# Side-chain substitutions in a nanobody designed against an ANTAR domain protein

The target is an ANTAR domain-containing protein from Kribbella steppae.

Target sequence, possibly one domain of the protein: MTVDDHGGSDRQPDDELDHPLVDSRETAALREQATEVLARYHQIELAEAAMLLFVLAEYRDCSVDALAVEVLRKAAARRATPDEPAS

Starting nanobody, numbered sequentially along the chain: QVQLQESGGGLVQAGGSLRLSCAASGRTSENKAIGWFRQAPGKEREFVTAIIIAYGIPNYADSVKGRFTISRDNAKNTAYLQMNSLKPEDTAVYYCAGSRRFLATSAEDFDYWGQGTQVTVSS

A model of the two together, with the target as the first chain:
């Protein structure tokens, strides 16, 4: 729902990135955290949530890591606003 | 406890179009994916297409890709199957199906089934 509106991908040969290096342990932690968020939100098992994260990234033509960041950002924004799970 | 009801089947000439609807009722929040299977006489039920309800992400069998389009209207708890460029090989009973799993592509992955609607494509 909230995660399918965004683009961005490690697979795109877009720009030379000026970003600080993000080591693989940090990206793995972000991916795991995003998986946990999806699992709780949809009340599904972690394994299914992990696969869903990959499916969403593929559909949006972005990297799993970029999608994970977006999932976490939206979860944080949702906590800053009163919870509205009614839709 | 999701109930599914198909409609829109019928007879159409090859090359024609038809639109099927699948209305869901009951505990529809449990339904993560909704899709269509079809069964021709003497053959096993085969996957046609499914859509992830929350995200609108479709998946299609190769035999229908480019000709069929699945969509959904979450406010009406209804999925639609637009079938274009129909062929006699598309003749079958079409079943709407729902799954509690997001990633469902085989009949064993689907938990709820409609009664089916006949589609007949004449040559």
């Amino acid at each position: 729902m909230t995660v399918d509106d965004h683009g961005g991908s490690d697979r795109q040969p877009d720009d030379e990135l000026d970003h600080p290096l993000v080591d693989s342990r940090e990206t793995a932690a972000l991916r795991e955290q995003a998986t946990e968020v999806l699992a709780r939100y949809h009340q599904i098992e972690l394994a299914e949530a992990a696969m869903l994260l990959f499916v969403l990234a593929e559909y949006r033509d972005c990297s799993v890591d970029a999608l994970a960041v977006e999932v976490l950002r939206k979860a944080a924004a949702r906590r800053a606003t009163p919870d509205e799970p009614a839709s | 406890q999701v109930q599914l009801q198909e409609s829109g089947g019928g007879l159409v000439q090859a090359g024609g179009s038809l639109r099927l609807s699948c209305a869901a009722s009951g505990r529809t929040s449990e339904n993560k994916a909704i899709g269509w299977f079809r069964q021709a006489p003497g053959k096993e039920r085969e996957f046609v297409t499914a859509i992830i309800i929350a995200y609108g992400i479709p998946n299609y069998a190769d035999s229908v890709k480019g000709r069929f389009t699945i969509s959904r209207d979450n406010a009406k708890n209804t999925a639609y199957l637009q079938m274009n460029s129909l062929k006699p090989e598309d003749t079958a009973v079409y079943y709407c199906a729902g799954s509690r799993r997001f990633l469902a592509t085989s009949a064993e992955d689907f938990d709820y089934w409609g009664q089916g609607t006949q589609v007949t494509v004449s040559s």

All structures here are computed, and the effect of each substitution is inferred from those predictions rather than measured.

1. Tyr55Phe is predicted to impair binding relative to the starting nanobody, which serves as the first template, the best design so far. In the template, Tyr55 of CDR2 forms a hydrogen bond with the target's His42 and rests against that residue, Leu52 and Leu56. Phenylalanine keeps the ring but lacks the hydroxyl, and the nanobody is modelled in a different orientation, with Phe55 against the target's Val22, Thr27 and Leu30. The hydrogen bond probably helps to specify where the ring sits, since a nonpolar ring alone can settle on other hydrophobic patches. The template keeps its tyrosine.

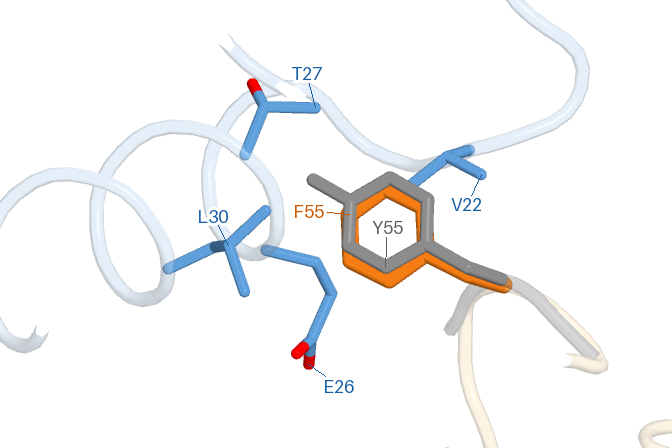
Tyr55Phe beside target residues Val22, Glu26, Thr27 and Leu30, with the old binder laid onto the new pose, the old side chain in gray, the new one in orange and the target's residues in blue. Dashes in these pictures mark polar contacts in a single prediction; a bond that most other predictions lack is treated as absent in the text.

2. With Tyr55His, computed binding goes down sharply, and the template is unchanged. The prediction no longer places the nanobody reliably, so there are no new contacts to interpret. Histidine is aromatic and can form hydrogen bonds, but it is shorter and more polar than tyrosine. It may be unable to reach the target's His42 while also covering Leu52 and Leu56.

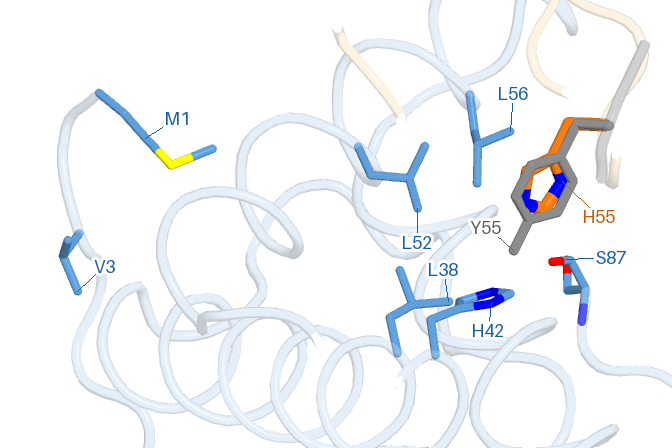
Tyr55His, with target residues including Leu38, His42, Leu52 and Leu56.

3. Lys32Leu + Phe102Ser is predicted to be strongly deleterious and is not retained. In the template, Lys32 of CDR1 only grazes the target's His42 and Ile44. Phe102 of CDR3 lies against His42, Ile44 and Leu52, and its backbone forms a hydrogen bond with the target's Glu48. The candidate has no dependable binding geometry. Replacing a large ring with a small polar group is a plausible cause, although the two substitutions are not separated here.

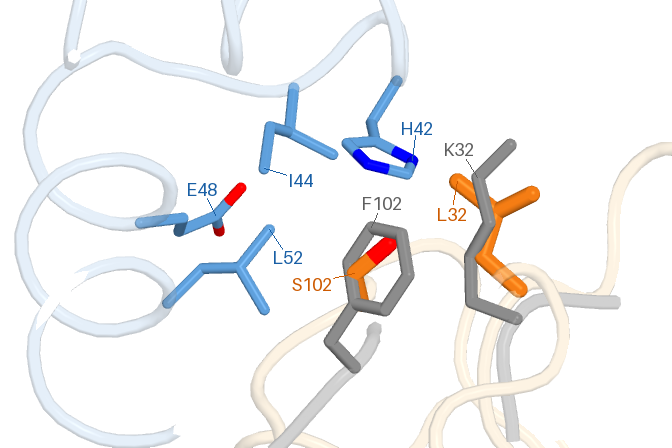
Lys32Leu + Phe102Ser, with target residues His42, Ile44, Glu48 and Leu52.

4. Leu103Tyr is expected to reduce affinity, so the template keeps its leucine. This CDR3 residue touches Met51 and Val55 on a helix of the target, whereas with tyrosine the placement of the nanobody becomes uncertain. Both partners are nonpolar, and one possible explanation is that the hydroxyl would have to give up water or find room without gaining a hydrogen bond in return.

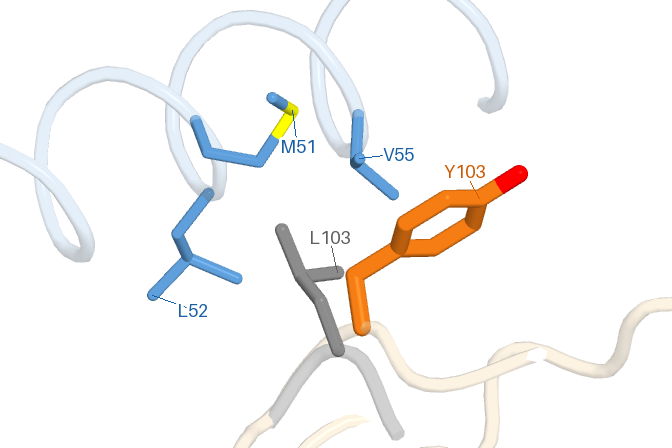
Leu103Tyr, with target residues Met51, Leu52 and Val55.

5. Leu103Phe is predicted to improve binding, and this candidate becomes the template. The ring keeps the leucine's contacts with the target's Met51 and Val55 and extends to Glu48 and Leu52. Elsewhere, the nanobody's Lys32 settles against the target's His42 and its Phe102 against Glu48, while its Pro58 loses contact with the target's Tyr59. Broader nonpolar coverage of the helix probably accounts for the gain. Because phenylalanine and tyrosine differ only by a hydroxyl, the comparison with candidate 4 suggests that the site accepts a ring but not that polar tip.

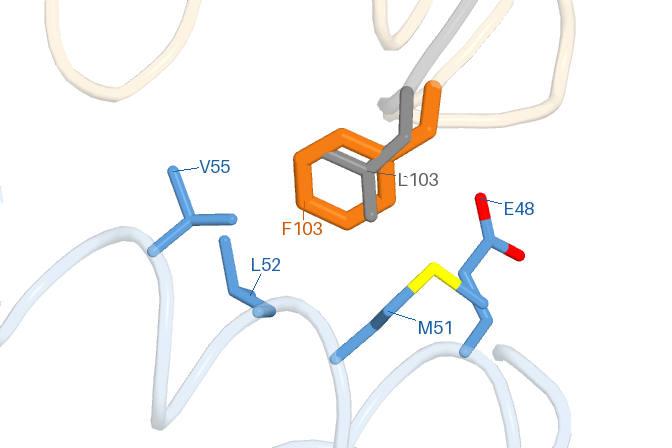
Leu103Phe, with target residues Glu48, Met51, Leu52 and Val55.

6. Ile57Thr makes computed binding go down steeply and is set aside. In the current template, Ile57 of CDR2 lies against the target's Val55 and Tyr59. Threonine keeps only the Tyr59 contact, and the neighbouring Pro58 of the nanobody returns to the same ring. Threonine is branched like isoleucine but smaller and more polar, and its hydroxyl may be poorly suited to this largely hydrophobic surface. The modest change in contacts does not by itself explain so large an effect.

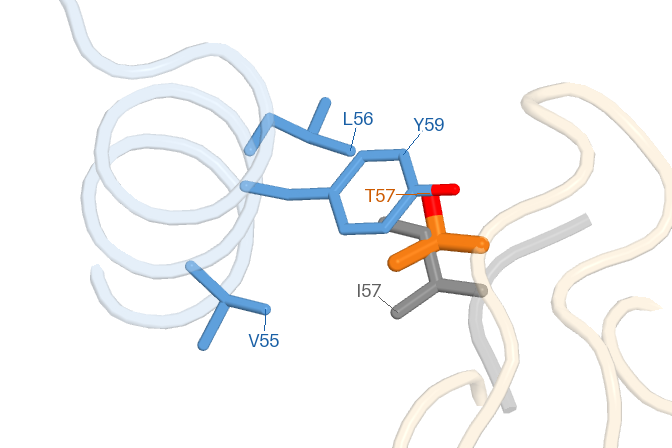
Ile57Thr, with target residues Val55, Leu56 and Tyr59.

7. Phe102Lys is expected to reduce affinity greatly, leaving the template as it stands. The phenylalanine fits among the target's His42, Ile44, Glu48 and Leu52, and its backbone is hydrogen bonded to Glu48. With lysine, no trustworthy arrangement of the complex emerges. A positive charge might seem a good partner for the glutamate, but a narrow, flexible chain probably cannot replace the broad face of the ring.

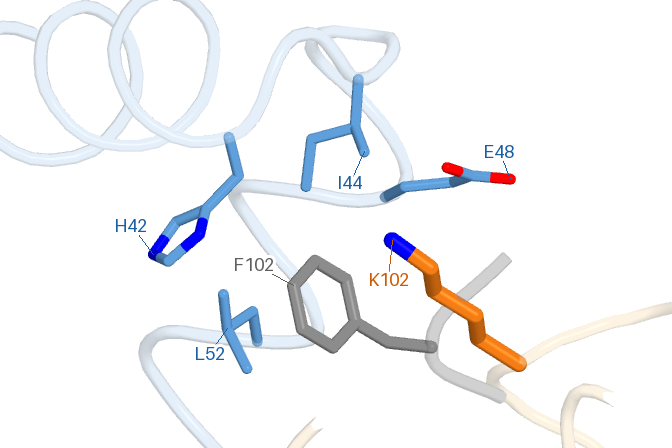
Phe102Lys, with target residues His42, Ile44, Glu48 and Leu52.

8. For Tyr55Arg, the predicted effect is strongly deleterious, and tyrosine stays. The nanobody again lacks a well-defined position on the target. Arginine is long and donates hydrogen bonds readily, but it would bring a charge to the place where the tyrosine ring covers the target's Leu52 and Leu56. Hydrogen-bonding capacity alone appears insufficient here.

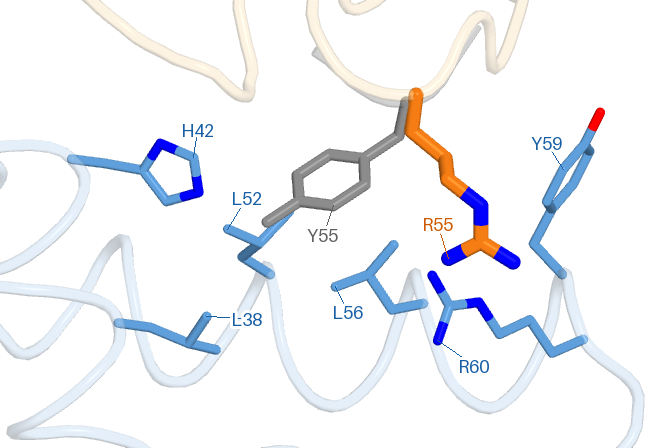
Tyr55Arg laid onto the earlier design's pose, with target residues including His42, Leu52, Leu56 and Arg60.

9. Ala33Leu + Ile57Val is expected to enhance affinity, and both substitutions pass into the template. Residue 33 of CDR1 makes no persistent contact with the target as either alanine or leucine. The nanobody's Val57 keeps the contact with the target's Tyr59 but gives up the one with its Val55, and Pro58 again meets Tyr59. These are the same contact changes that threonine produced, so they do not explain the gain. Valine has nearly the shape of threonine without the hydroxyl, which is consistent with a preference for a nonpolar group. Leu33 could also act indirectly on the loops, and neither substitution can be credited alone.

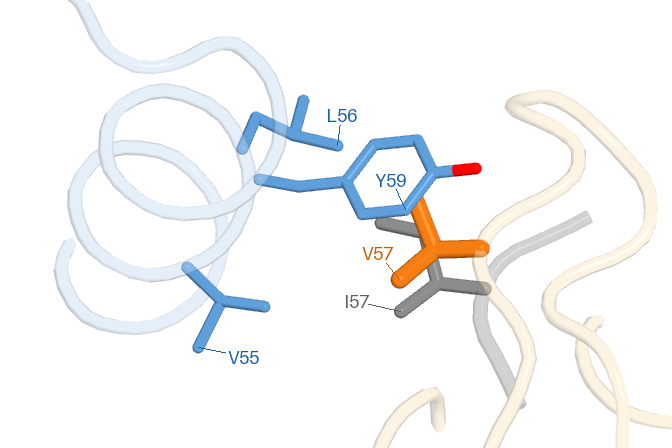
Ile57Val, with target residues Val55, Leu56 and Tyr59.

10. Tyr55Thr is predicted to impair binding severely and is discarded. The prediction does not settle on a reliable complex. Threonine offers a hydroxyl, but holds it close to the backbone, probably too far from the target's His42, and it has little surface with which to cover Leu52 and Leu56. Together with the phenylalanine result, this suggests that the site needs both the ring and the hydroxyl at its far end.

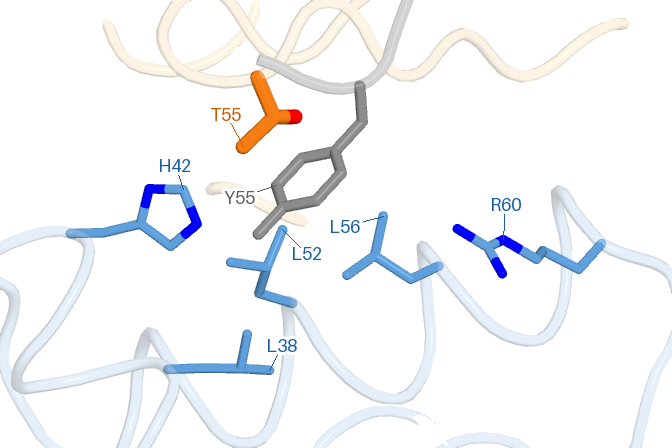
Tyr55Thr, with target residues Leu38, His42, Leu52, Leu56 and Arg60.

11. Asn31Leu + Ile34Val is predicted to be neutral, and the template is kept. Neither of these CDR1 positions engages the target consistently, before or after substitution. Added hydrophobic surface at position 31 is unlikely to help when it has no partner to bury itself against, and the change at position 34 removes only a methylene group.

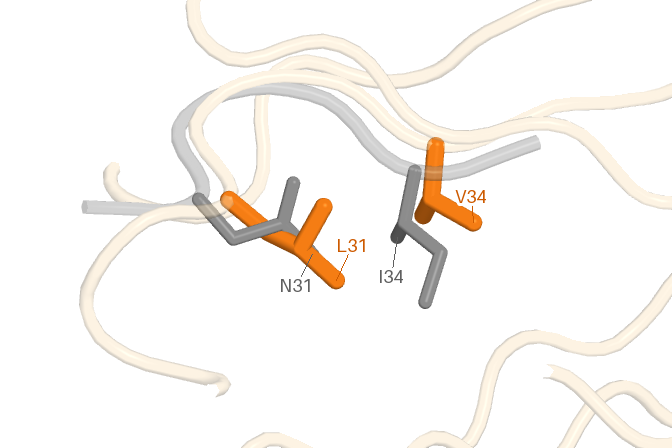
Asn31Leu + Ile34Val, with no target residue close enough to be drawn.

12. With Ala54Pro + Tyr55Arg, computed binding falls far below that of the template, which remains in place. The nanobody's Ala54 only brushes the target's His42, while its Tyr55 supplies the hydrogen bond to that residue and the cover for Leu52 and Leu56. The candidate cannot be positioned with confidence. Arginine alone had a similar predicted effect in candidate 8, so the result says little about proline except that it does not compensate.

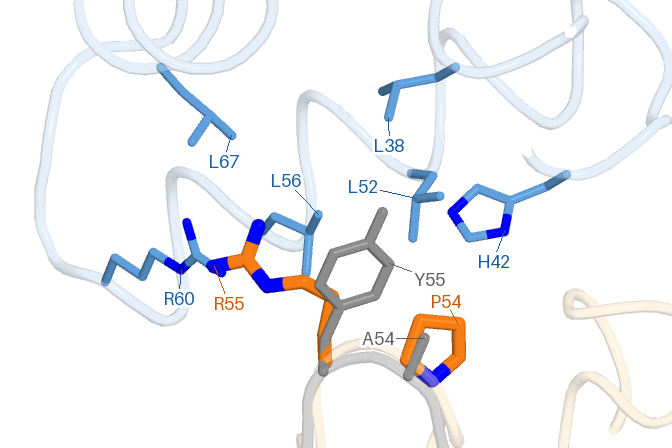
Ala54Pro + Tyr55Arg laid onto the earlier design's pose, with target residues including Leu38, His42, Leu52 and Leu56.

13. Arg101Asn is expected to reduce affinity substantially and is not carried forward. This CDR3 residue makes only marginal contact with the target's Glu48, whether it is arginine or asparagine, so the contacts do not account for the loss. Arginine may provide a longer-range attraction to the glutamate, or help to shape the loop that presents Phe102 and Phe103.

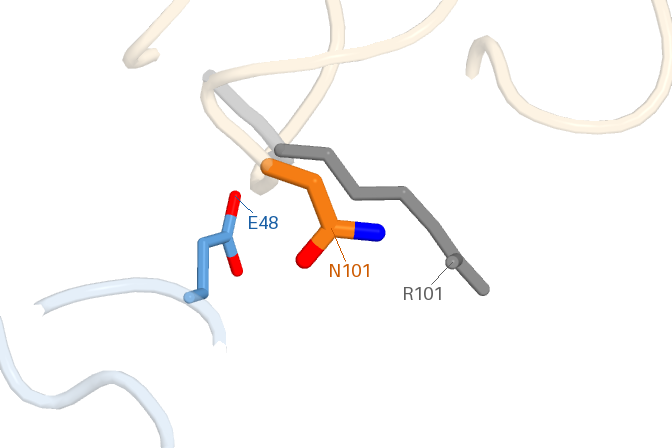
Arg101Asn, with target residue Glu48.

14. Arg101Pro + Phe103Ile is predicted to be highly deleterious, and the template stays the same. The nanobody shifts, and neither new residue keeps a lasting contact with the target. The packing of position 103 against the target's Glu48, Met51, Leu52 and Val55 disappears, as do the contacts of Lys32 with His42 and of Phe102 with Glu48. Proline restricts the backbone and removes a charge, while isoleucine replaces a flat ring with a smaller, branched group. Either could disturb CDR3, and their shares cannot be assigned.

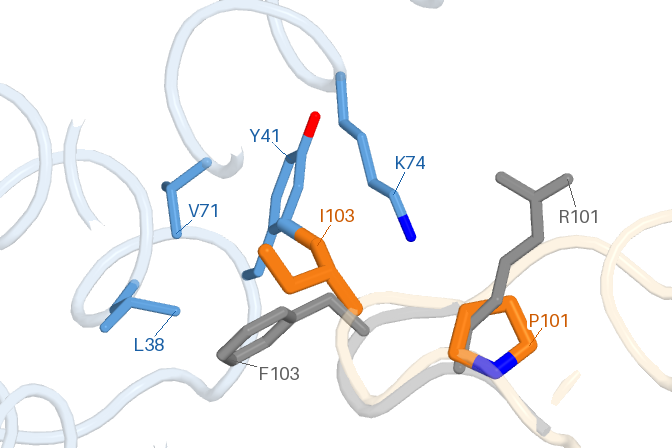
Arg101Pro + Phe103Ile, with the old binder laid onto the new pose and target residues Leu38, Tyr41, Val71 and Lys74.

15. Asn31Leu on its own leaves computed binding essentially unchanged and is not adopted. As in candidate 11, neither the amide nor the leucine side chain finds a regular partner on the target. The two results together suggest that Ile34Val also has little effect, rather than masking a gain or loss at position 31.

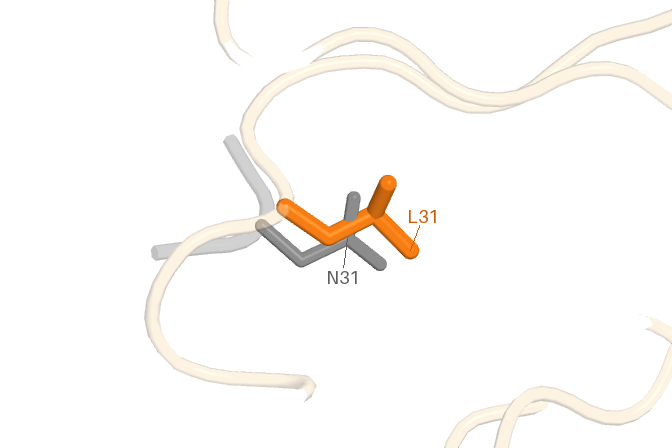
Asn31Leu, with no target residue close enough to be drawn.

16. Lys32Ile + Tyr55Ile is predicted to impair binding markedly, so both template residues remain. In the template, Lys32 rests against the target's His42 and forms a hydrogen bond with its backbone, and Tyr55 also bonds to His42. Neither isoleucine side chain can form such a bond. The nanobody adopts another orientation, with Ile32 against the target's Leu56 and Ile55 against its Met51, Leu52 and Val55. As with Tyr55Phe, nonpolar contacts are found elsewhere, which suggests that the polar links to His42 help to fix the orientation. The contribution of Lys32 is not isolated.

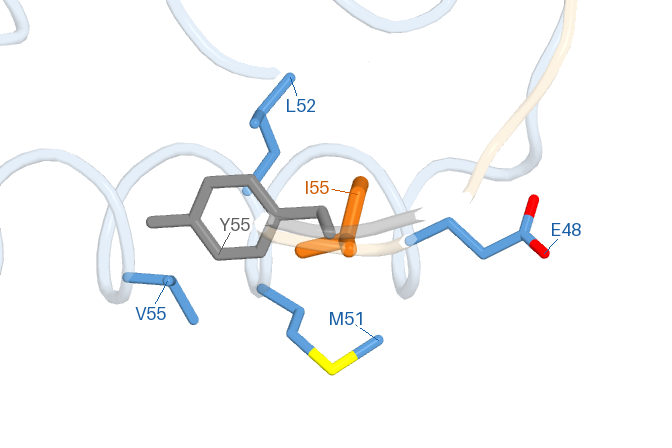
Tyr55Ile, with the old binder laid onto the new pose and target residues Glu48, Met51, Leu52 and Val55.

17. Val57Met + Phe102Gly brings a large drop in computed binding and is rejected. Several contacts are nevertheless gained. The nanobody's Met57 reaches the target's Val55 and Leu56 as well as Tyr59, and Gly102 forms a backbone-to-backbone hydrogen bond with His42. Its Lys32 meets the target's Tyr41, and its Arg101 forms a salt bridge with Glu48. However, the packing and the Glu48 hydrogen bond of Phe102 are gone, the nanobody's Tyr55 leaves Leu52, and Phe103 leaves both Glu48 and Leu52. The new contacts apparently cannot make up for losing all the aromatic cover of Leu52, though an adverse effect of methionine cannot be excluded.

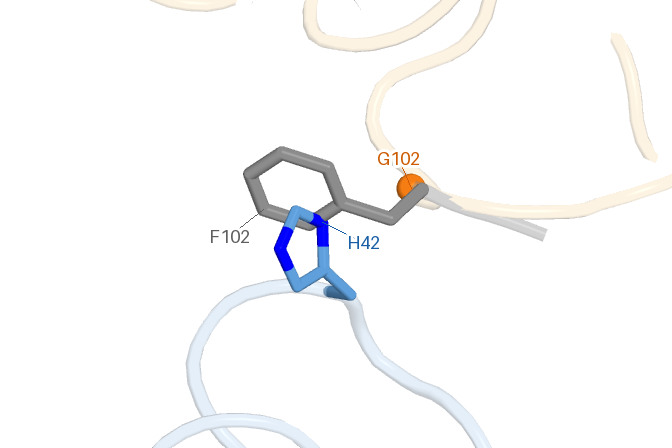
Phe102Gly, with the old binder laid onto the new pose and target residue His42.

18. Tyr55Phe + Phe102Val is expected to reduce affinity greatly, and the template is retained. No credible binding geometry is predicted. Both template residues contact the target's His42 and Leu52, so the pair removes a hydroxyl from one flank of this site and a ring from the other. Each substitution preserves hydrophobic character, which seems not to be enough without the matching shape and hydrogen bond.

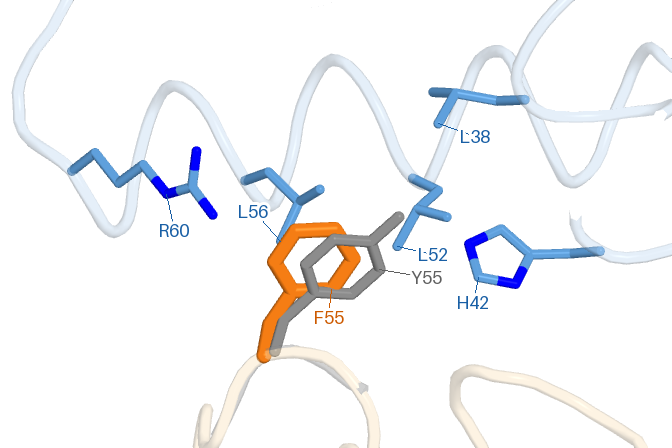
Tyr55Phe laid onto the earlier design's pose, with target residues Leu38, His42, Leu52, Leu56 and Arg60.

The best design overall is candidate 9, which carries Ala33Leu + Ile57Val + Leu103Phe. It is predicted to bind far better than the starting nanobody, although its modelled interface is only moderately confident.

Final sequence: QVQLQESGGGLVQAGGSLRLSCAASGRTSENKLIGWFRQAPGKEREFVTAIIIAYGVPNYADSVKGRFTISRDNAKNTAYLQMNSLKPEDTAVYYCAGSRRFFATSAEDFDYWGQGTQVTVSS

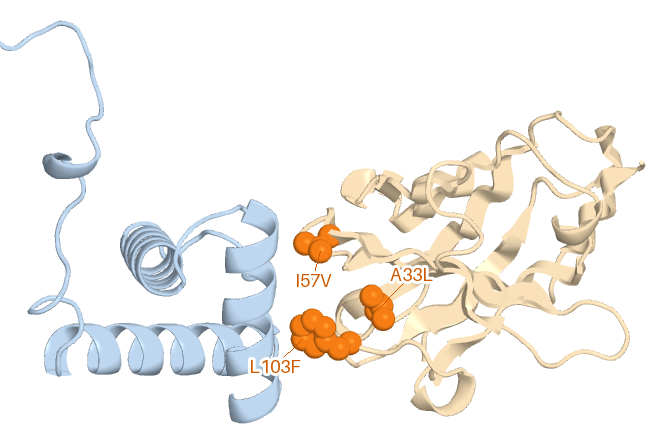
The whole final complex, with the target in pale blue, the binder in pale orange and the side chains that differ from the start as orange spheres.

The predictions favor a binder that gathers aromatic side chains around the target's Leu52 and anchors them with hydrogen bonds. Binder position 55 is best served by tyrosine, which covers Leu52 and Leu56 and bonds to His42. Position 102 favors phenylalanine against His42, Ile44, Glu48 and Leu52, with its backbone bonded to Glu48. At position 103, phenylalanine spans Glu48, Met51, Leu52 and Val55 of the target and is preferred to both leucine and tyrosine.

Around this core, the predictions favor a nonpolar residue such as valine or isoleucine at binder position 57, which meets the target's Tyr59 alongside Pro58. They also favor keeping Arg101 despite its slight contact. Lys32 adds a hydrogen bond to the His42 backbone and Leu33 has no steady contact, but neither is tested alone. The changes to avoid are replacing Tyr55, putting a small or charged residue at position 102, and introducing a hydroxyl at position 57 or 103. Extra hydrophobic surface at position 31, which does not engage the target, brings no predicted benefit.